Client: The target is the Mu-like prophage FluMu N-terminal domain-containing protein, with this sequence: MTDNTVRVRVAGSQFRFDREQFTRDDTLEVLERVAAKHPNTLEPVDSDDGDEEDDDIEPIPEDELDPHPSELTVDELETRLGNVDDLELLHGILEAEQSNKKRDTAVDSITGRLAELEG

The binder is an antibody Fv, which starts as: VH: EVQLVQSGAEVKKPGASVKVSCKASGYTSTYYFAHWVRQAPGQGLEWIGGILMYAGYAYYRRKFQGRVTMTADTSTSTVYMELSSLRSEDTAVYYCARIRRKRGKRILAFAYWGQGTLVTVSS VL: DVQVTQSPSSLSASVGDRVTITCRSSQSYSSRNPRRGLSWYLHKPGKAPQLLIYDISSLESGVPDRFSGSGSGTDFTLTISSLQPEDFATYYCLQKYGSLWTFGQGTKVEIK

Folding the sequences together gives this model.
């Protein structure tokens, strides 16, 4: 028996599925029962509204960062950054680093990742 | 609609510096990279570098490293490019540019352009 | 260093002709799949460049559908299906690879 699938969008900051990590606004195909298990994290996509122009970025607030960049060495932060594609998370991490330790190498690494993704 | 408006033409002598501004108007956020591109007479377009506006952090093509400085003023939605130790081959039209986003996705192309600023370096 | 080479450097054509411009990158494909950007621009003297095509084949809003883009790997093509008088200009491809943006050298399309 073939289970039905549904296209969903990640509404939270992250979602881990089938050994892959997805970030906010990523879309993926999952079984309907998987979508039902994560109603606060996965939203059904009824139409492709991702084509509308939208310049707004809302950085993830500092107090929602886990881990906070200050909890990481620069090497640990760089490893984390390699797995992050979410612009709102990356801008949140950058703001938190700048308002706390403001380590030059950390800032360079975060801005370097942003430059790879959108710069 | 986003509009990018640049400062006026400049005439400079070799060895001097020039600072070009690019002001954004319309609905804009500070969480974007602004880019600088130039075209010398008879030459093609050349990317110089970019700056993340709200952070004030910039990166440059290696050829320009050490001679170019990009800065930003978020309160006026303005970015600046300063090129020092000018040579005659720096004579060019300088453009600012930026990408556009569509709902959580970035469009990796320069959708918005300033009108250009002619910088002339002559002996 | 990434090099992006356009071909031809210039061409002469008549209104109504089909025009094809190619863009080739010197960068080997990385198994890490960084987001690649490939876009095409029209540039006329005294004006800012105009975006025509983004993401290889996506038509920018307001650009006539006689413009199309295709390609993969290191080789990309801009096609103008029926050249119009306003299409005489210099065309550039732009590649983003990692944090670097690299323009092709340009292709001047002139009236025959």
């Amino acid at each position: 028996m073939t289970d039905n699938t549904v296209r969903v969008r990640v509404a939270g900051s992250q979602f881990r599925f089938d050994r892959e990590q997805f970030t906010r606004d990523d879309t993926l195909e999952v079984l309907e029962r998987v979508a039902a298990k994560h109603p606060n994290t996965l939203e059904p996509v009824d139409s492709d509204d991702g084509d509308e122009e939208d310049d707004d970025i809302e950085p993830i607030p500092e107090d929602e960062l886990d881990p906070h960049p200050s909890e990481l060495t620069v090497d640990e932060l760089e490893t984390r950054l390699g797995n992050v594609d979410d612009l709102e998370l990356l801008h949140g991490i950058l703001e938190a680093e700048q308002s706390n330790k403001k380590r030059d190498t950390a800032v360079d690494s975060i801005t370097g990742r942003l430059a790879e993704l959108e710069g | 609609e986003v509009q990018l408006v640049q400062s006026g033409a400049e005439v400079k002598k070799p060895g001097a510096s020039v600072k070009v501004s690019c002001k954004a108007s319309g609905y804009t956020s500070t969480y974007y990279f602004a880019h600088w591109v130039r075209q010398a007479p008879g030459q093609g377009l050349e990317w110089i570098g970019g700056i993340l506006m709200y952070a004030g952090y910039a990166y440059y093509r290696r050829k320009f490293q050490g001679r170019v400085t990009m800065t930003a003023d978020t309160s006026t939605s303005t970015v600046y490019m300063e090129l020092s130790s000018l040579r005659s081959e720096d004579t060019a039209v300088y453009y600012c540019a930026r990408i556009r986003r569509k709902r959580g996705k970035r469009i990796l192309a320069f959708a918005y352009w300033g009108q250009g600023t002619l910088v002339t370096v002559s002996s | 260093d990434v090099q992006v080479t356009q071909s031809p450097s210039s061409l002469s054509a008549s209104v109504g002709d089909r025009v094809t411009i190619t863009c080739r990158s010197s960068q080997s494909y990385s198994s890490r799949n960084p987001r690649r950007g490939l876009s095409w621009y029209l540039h006329k003297p005294g004006k800012a460049p105009q975006l025509l095509i983004y993401d290889i084949s996506s038509l920018e809003s307001g650009v006539p559908d006689r413009f199309s883009g295709s390609g993969s790997g290191t080789d990309f093509t801009l096609t103008i299906s029926s050249l119009q008088p306003e299409d005489f200009a210099t065309y550039y491809c732009l590649q983003k690879y990692g944090s670097l943006w690299t323009f092709g050298q340009g292709t001047k399309v002139e009236i025959k």

Where does it sit on the target?

Consultant: It is modelled against the helices toward the target's C-terminus, the terminal glycine and a very acidic loop. Every structure and every effect on binding here is a computed prediction, with nothing measured. Residues are numbered sequentially along each chain, without an antibody numbering scheme, and binder residues are marked heavy or light.

Client: In terms of binding, is the heavy p.Ser29Asp variant an improvement or a regression over the starting design?

Consultant: Neither; it is predicted to perform on par. Heavy Ser29, in CDR-H1, has no stable contact. Aspartate hydrogen-bonds to the backbone of target Ile57 but brings a negative charge near target Asp56. The pose shifts, and heavy Arg101 loses its salt bridge to target Glu118. The gains and losses may cancel, and the start remains the running best.

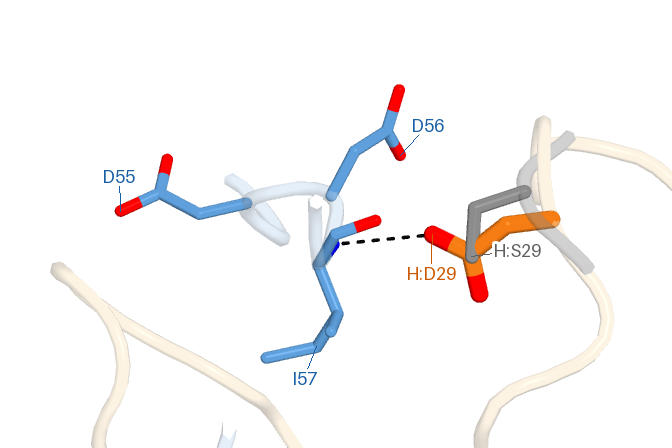
Heavy p.Ser29Asp near target Asp55, Asp56 and Ile57, with the old side chain gray, the new one orange and target residues blue. In every panel, a dashed line is a polar contact in that particular model; the text goes by what most predictions agree on, which may be fewer bonds.

Client: Tell me whether heavy p.Tyr27His affects how the binder binds the target.

Consultant: It doesn't appear to in the predictions. Heavy Tyr27, in CDR-H1, rests against target Asp56, whereas histidine only grazes target Asp54 and Asp55. That packing on the acidic loop seems to contribute little. The swap is not kept.

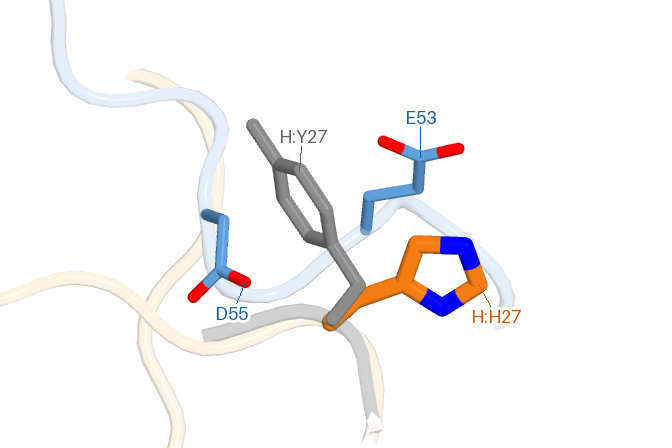
Heavy p.Tyr27His near target Glu53 and Asp55, with the old binder overlaid on the new pose.

Client: Should the heavy p.Arg101Gln variant bind the target worse than the running best?

Consultant: No, it is expected to bind about the same. Heavy Arg101, in CDR-H3, lies against target Ile57 and forms a salt bridge with target Glu118. Glutamine instead makes a backbone hydrogen bond to target Asp54. Heavy Arg106 takes over both lost contacts, which may cushion the change. Heavy Arg101 stays.

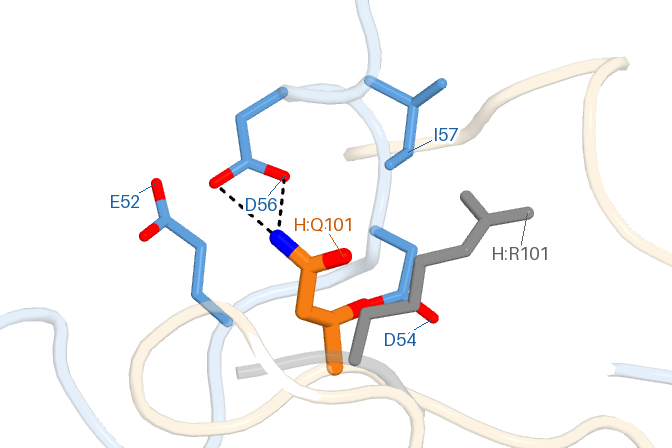
Heavy p.Arg101Gln near target Glu52, Asp54, Asp56 and Ile57, with the old binder overlaid on the new pose.

Client: Does the heavy p.Tyr31Leu variant lose affinity for the target?

Consultant: Yes, predicted affinity is lost. Heavy Tyr31, in CDR-H1, nestles among target Ile57, Pro59, His91 and Glu95 and hydrogen-bonds to that glutamate, linking the loop to a helix. Leucine keeps only target Pro59 and His91, and the pose moves. It probably lacks the reach to span this patch, and it has no hydroxyl for the hydrogen bond. Tyrosine stays.

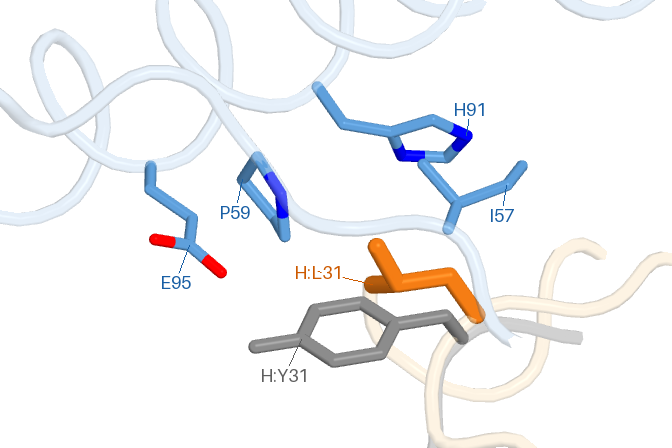
Heavy p.Tyr31Leu with target Ile57, Pro59, His91 and Glu95.

Client: Does heavy p.Phe33Tyr/p.Tyr57Phe/p.Arg98Gly compromise binding relative to the running best?

Consultant: Yes, it compromises modelled binding. Heavy Phe33, in CDR-H1, covers target Leu114, Ala115, Glu118 and Gly119. Tyrosine gains a hydrogen bond to the glutamate but leaves the leucine and alanine. Heavy position 57, in CDR-H2, touches target Thr111 with either ring, and heavy position 98, in CDR-H3, has no lasting contact before or after. The pose shifts and other packing is lost. Poorer hydrophobic contact could be responsible, or glycine could loosen CDR-H3, but the swaps cannot be separated. None is kept.

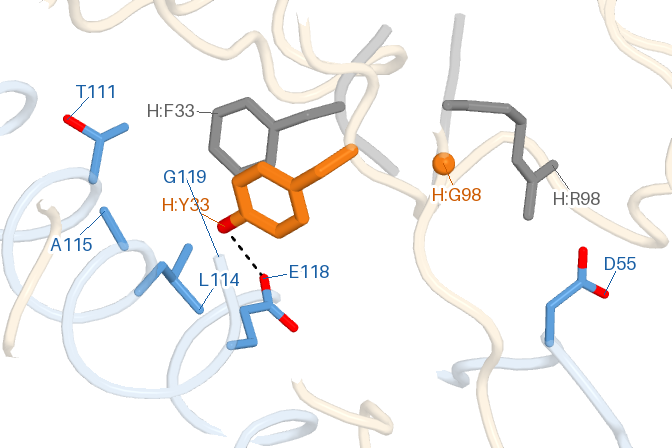
Heavy p.Phe33Tyr/p.Arg98Gly with target Asp55, Thr111, Leu114, Ala115, Glu118 and Gly119.

Client: If heavy p.Arg106Val were adopted, would it be worth keeping for binding purposes?

Consultant: Yes, predicted binding improves with it. Heavy Arg106, in CDR-H3, lies against target Leu87, Leu117 and Glu118 and hydrogen-bonds to the backbone of target Asp85 and Leu117. Valine retains only the contact with target Glu118, so the contacts alone don't explain the gain. A compact side chain may be easier to accommodate here than a long, flexible one. This variant becomes the running best.

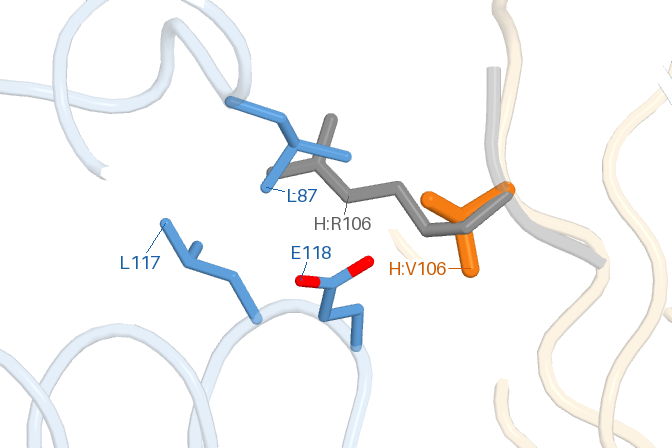
Heavy p.Arg106Val near target Leu87, Leu117 and Glu118, with the old binder overlaid on the new pose.

Client: Is heavy p.Tyr31Leu/p.Tyr32Ile with light p.Pro34Ile an improvement or a regression over the running best?

Consultant: A predicted regression. Heavy Leu31 holds only target Pro59, giving up tyrosine's contacts with target Ile57, His91 and Glu95. Heavy position 32 in CDR-H1 and light position 34 in CDR-L1 make no stable contact in either form. Some hydrogen bonds appear elsewhere, but heavy Arg98 loses a salt bridge it makes to target Asp54 in the running best. Heavy p.Tyr31Leu is a likely contributor because it also hurts alone. All three swaps are dropped.

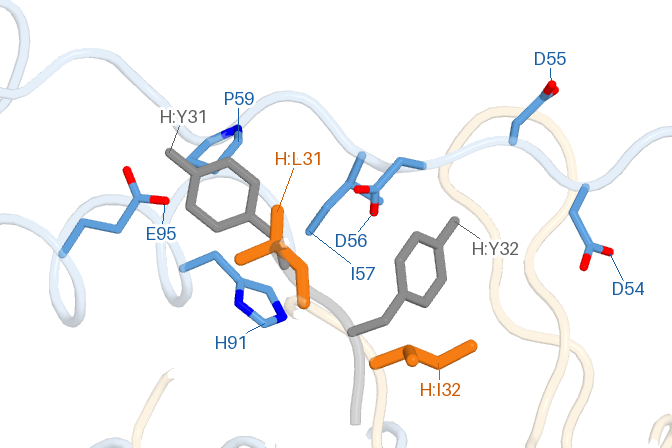
Heavy p.Tyr31Leu/p.Tyr32Ile with target Asp54, Ile57, Pro59, His91 and Glu95.

Client: Tell me whether heavy p.Ala34Met/p.Tyr54Ser with light p.Arg35Phe affects binding.

Consultant: It seems to: computed binding improves. In CDR-H2, heavy Tyr54 leans on target Leu94 and Glu95. Serine merely brushes target His91, while heavy Ala55 now meets target Leu94. In CDR-L1, light Phe35 reaches target Leu117, where arginine has no settled contact. Heavy position 34, in CDR-H1, has none either way, so any effect there is probably indirect. No single swap can take the credit, and all three enter the running best.

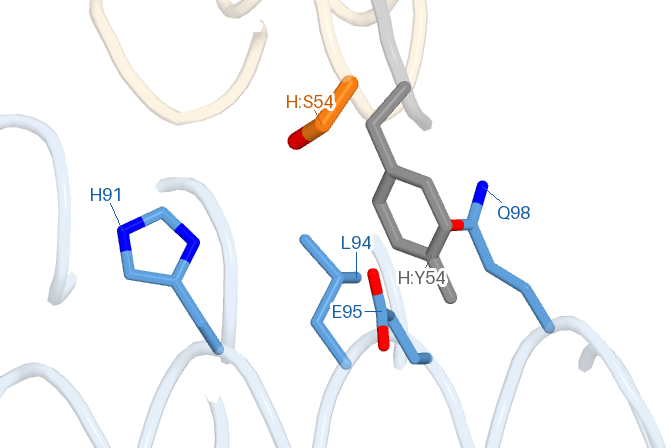
Heavy p.Tyr54Ser with target His91, Leu94, Glu95 and Gln98.

Client: Should the light p.Ser99Asn variant bind worse than the running best?

Consultant: No, the prediction is about the same. Serine and asparagine at this CDR-L3 position both sit against target Ala115, and the amide finds no additional partner. Serine stays.

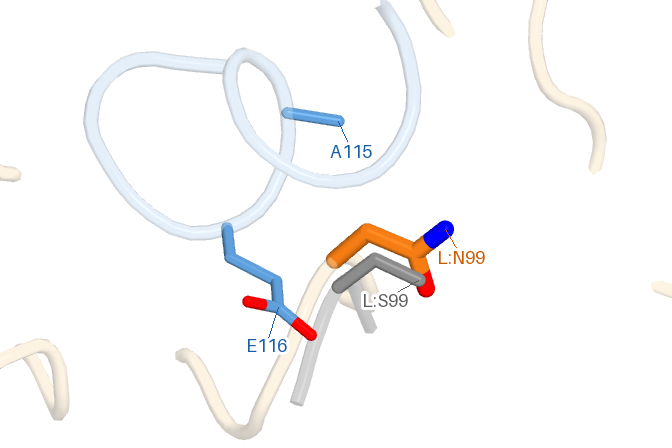
Light p.Ser99Asn with target Ala115 and Glu116.

Client: Does the light p.Phe35Tyr variant lose affinity for the target?

Consultant: No, predicted affinity is preserved. The ring still meets target Leu117, and the hydroxyl adds a hydrogen bond to target Asp85. That bond may only replace ones both groups would otherwise make with water. Phenylalanine stays.

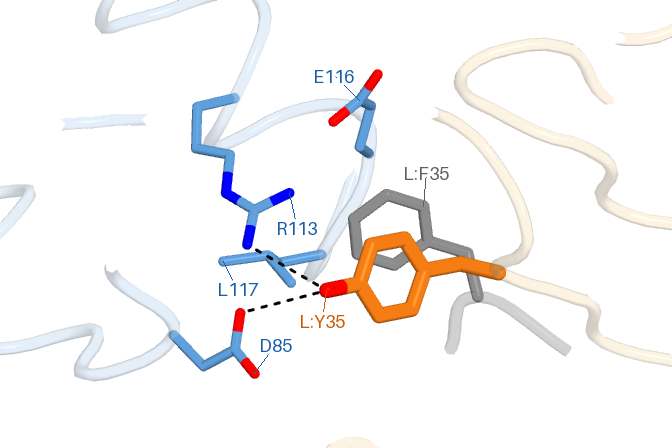
Light p.Phe35Tyr near target Asp85, Arg113, Glu116 and Leu117, with the old binder overlaid on the new pose.

Client: Does heavy p.Tyr31Asp/p.Phe33Trp/p.Leu52Gly compromise binding relative to the running best?

Consultant: Yes, it is predicted to compromise it severely. In the running best, heavy Tyr31 spans target Ile57, Pro59, His91 and Glu95. Heavy Phe33 covers target Leu114, Ala115, Glu118 and Gly119, and heavy Leu52, in CDR-H2, touches target His91. The variant cannot be placed reliably, so its contacts are unknown. Aspartate might repel target Glu95, tryptophan might crowd the helix, and glycine has no side chain to pack, but the blame cannot be divided. None is kept.

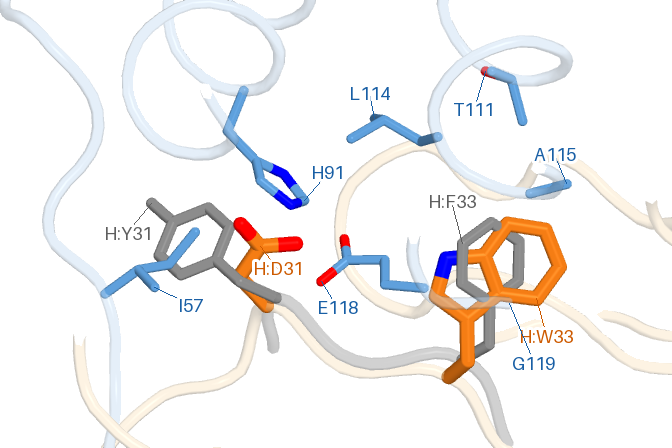
Heavy p.Tyr31Asp/p.Phe33Trp near target Ile57, His91, Leu114, Ala115 and Glu118, with the variant overlaid on the earlier design's pose.

Client: If light p.Phe35Pro were adopted, would it be worth keeping?

Consultant: Not especially; modelled binding barely changes. Proline gives up the ring's contact with target Leu117 and makes no stable one in its place. Since phenylalanine, tyrosine and proline fare alike, that contact seems dispensable. The earlier combined gain may owe more to the heavy swaps or to removing light Arg35. The running best is unchanged.

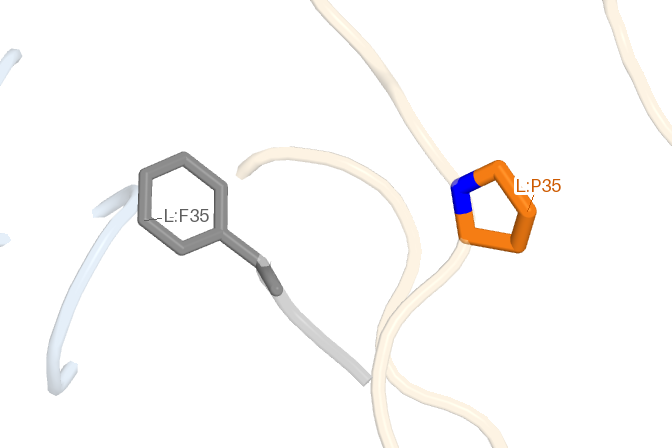
Light p.Phe35Pro, with the old binder overlaid on the new pose and no target residue near enough to draw.

Client: Is the light p.Gly98Lys variant an improvement or a regression?

Consultant: Neither; it is computed to be on par. Glycine and lysine at this CDR-L3 position both just skim target Ala115 and Glu116. Lysine forms no salt bridge with that glutamate, which may be why the added charge brings no benefit. Glycine stays.

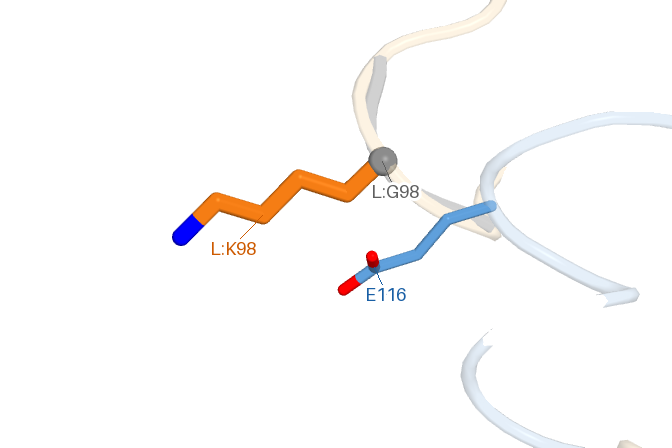
Light p.Gly98Lys near target Glu116, with the old binder overlaid on the new pose.

Client: Tell me whether heavy p.Tyr57Thr affects how the binder binds.

Consultant: It seems to: predicted binding improves. Heavy Tyr57 lies against target Val107 and Thr111. Threonine keeps both contacts and adds a hydrogen bond to target Thr111, probably because its hydroxyl sits much closer to the CDR-H2 backbone. Heavy Tyr27, Ala55 and Tyr59 also gain hydrogen bonds, to target Asp54, Gln98 and Gly119 respectively, while heavy Arg103 loses one to target Asp55. The smaller residue may let the binder seat better. This becomes the running best.

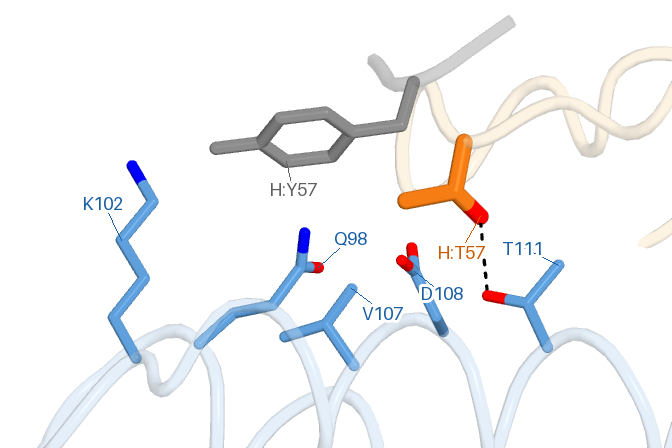
Heavy p.Tyr57Thr with target Gln98, Lys102, Val107, Asp108 and Thr111.

Client: Should the light p.Lys96Ser variant bind worse than the running best?

Consultant: Yes, it is expected to bind worse. Light Lys96, in CDR-L3, hydrogen-bonds to the backbone of target Ala115 and rests against target Glu116. Serine holds neither, and heavy Tyr27 and Ile99 lose contacts too. A helix's C-terminal end exposes carbonyl oxygens, which plausibly suit a long, positive side chain and lie beyond serine's reach. Lysine stays.

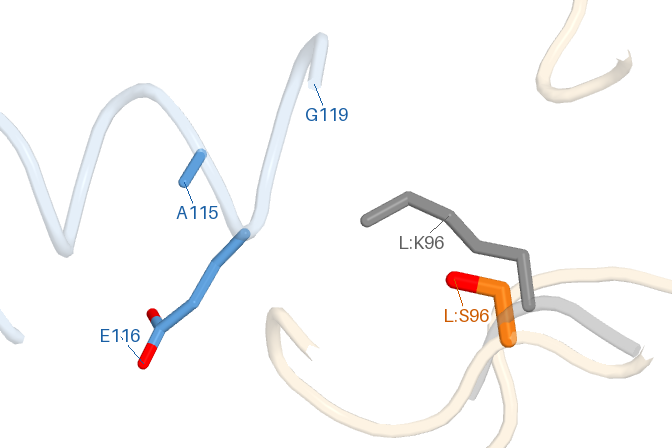
Light p.Lys96Ser with target Ala115, Glu116 and Gly119.

Client: Does the heavy p.Val106Tyr variant lose affinity for the target?

Consultant: Yes, computed affinity is lost. Valine touches only target Glu118, while tyrosine also reaches target Leu87 and Leu117. The pose shifts, however, breaking heavy Arg101's salt bridge to target Glu118 and light Trp101's hydrogen bond to target Gly119. Both arginine and tyrosine trail valine here, suggesting that bulk costs more than the extra packing returns. Valine stays.

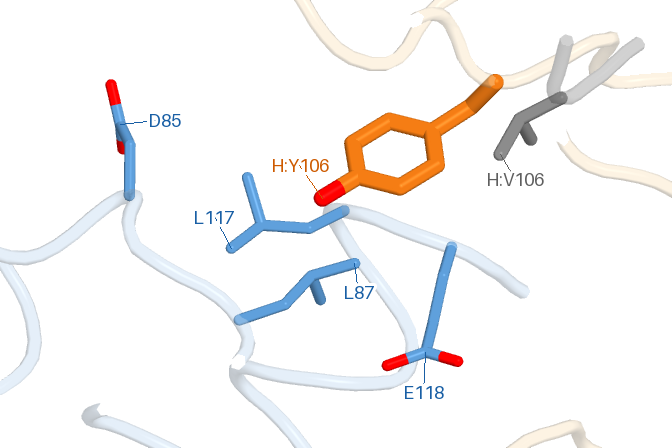
Heavy p.Val106Tyr with target Asp85, Leu87, Leu117 and Glu118.

Client: Which design comes out best overall?

Consultant: The one carrying heavy p.Ala34Met/p.Tyr54Ser/p.Tyr57Thr/p.Arg106Val and light p.Arg35Phe. It is predicted to bind far better than the start, with a confidently modelled interface. Its sequence is: VH: EVQLVQSGAEVKKPGASVKVSCKASGYTSTYYFMHWVRQAPGQGLEWIGGILMSAGTAYYRRKFQGRVTMTADTSTSTVYMELSSLRSEDTAVYYCARIRRKRGKVILAFAYWGQGTLVTVSS VL: DVQVTQSPSSLSASVGDRVTITCRSSQSYSSRNPFRGLSWYLHKPGKAPQLLIYDISSLESGVPDRFSGSGSGTDFTLTISSLQPEDFATYYCLQKYGSLWTFGQGTKVEIK

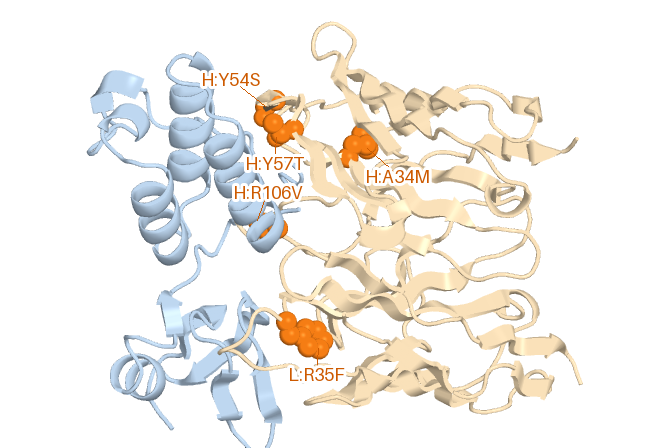
The whole final complex, with the target pale blue, the binder pale orange and side chains that differ from the start as orange spheres.

Client: What does this target want from a binder?

Consultant: The predictions favor tyrosine at heavy 31, bridging target Ile57 and Pro59 to His91 and Glu95, and lysine at light 96, reaching the backbone at the end of the last helix. They favor compact residues at two other places: threonine at heavy 57, hydrogen-bonding to target Thr111, and valine at heavy 106, beside target Glu118.

Heavy Phe33 and Leu52 supply hydrophobic packing on the helices and look worth preserving, though the evidence comes only from combined swaps. Heavy His35, heavy Tyr59 and light Trp101 hydrogen-bond to target Gly119 in the model, but no variant tests them.

The predictions argue against leucine at heavy 31, a short side chain at light 96 and bulk at heavy 106. The single swaps at heavy 27, 29 and 101 and light 35, 98 and 99 make little difference. Despite the target's acidity, extra positive charge is not favored for its own sake, and neither are extra contacts that unsettle the hold on the target's C-terminus.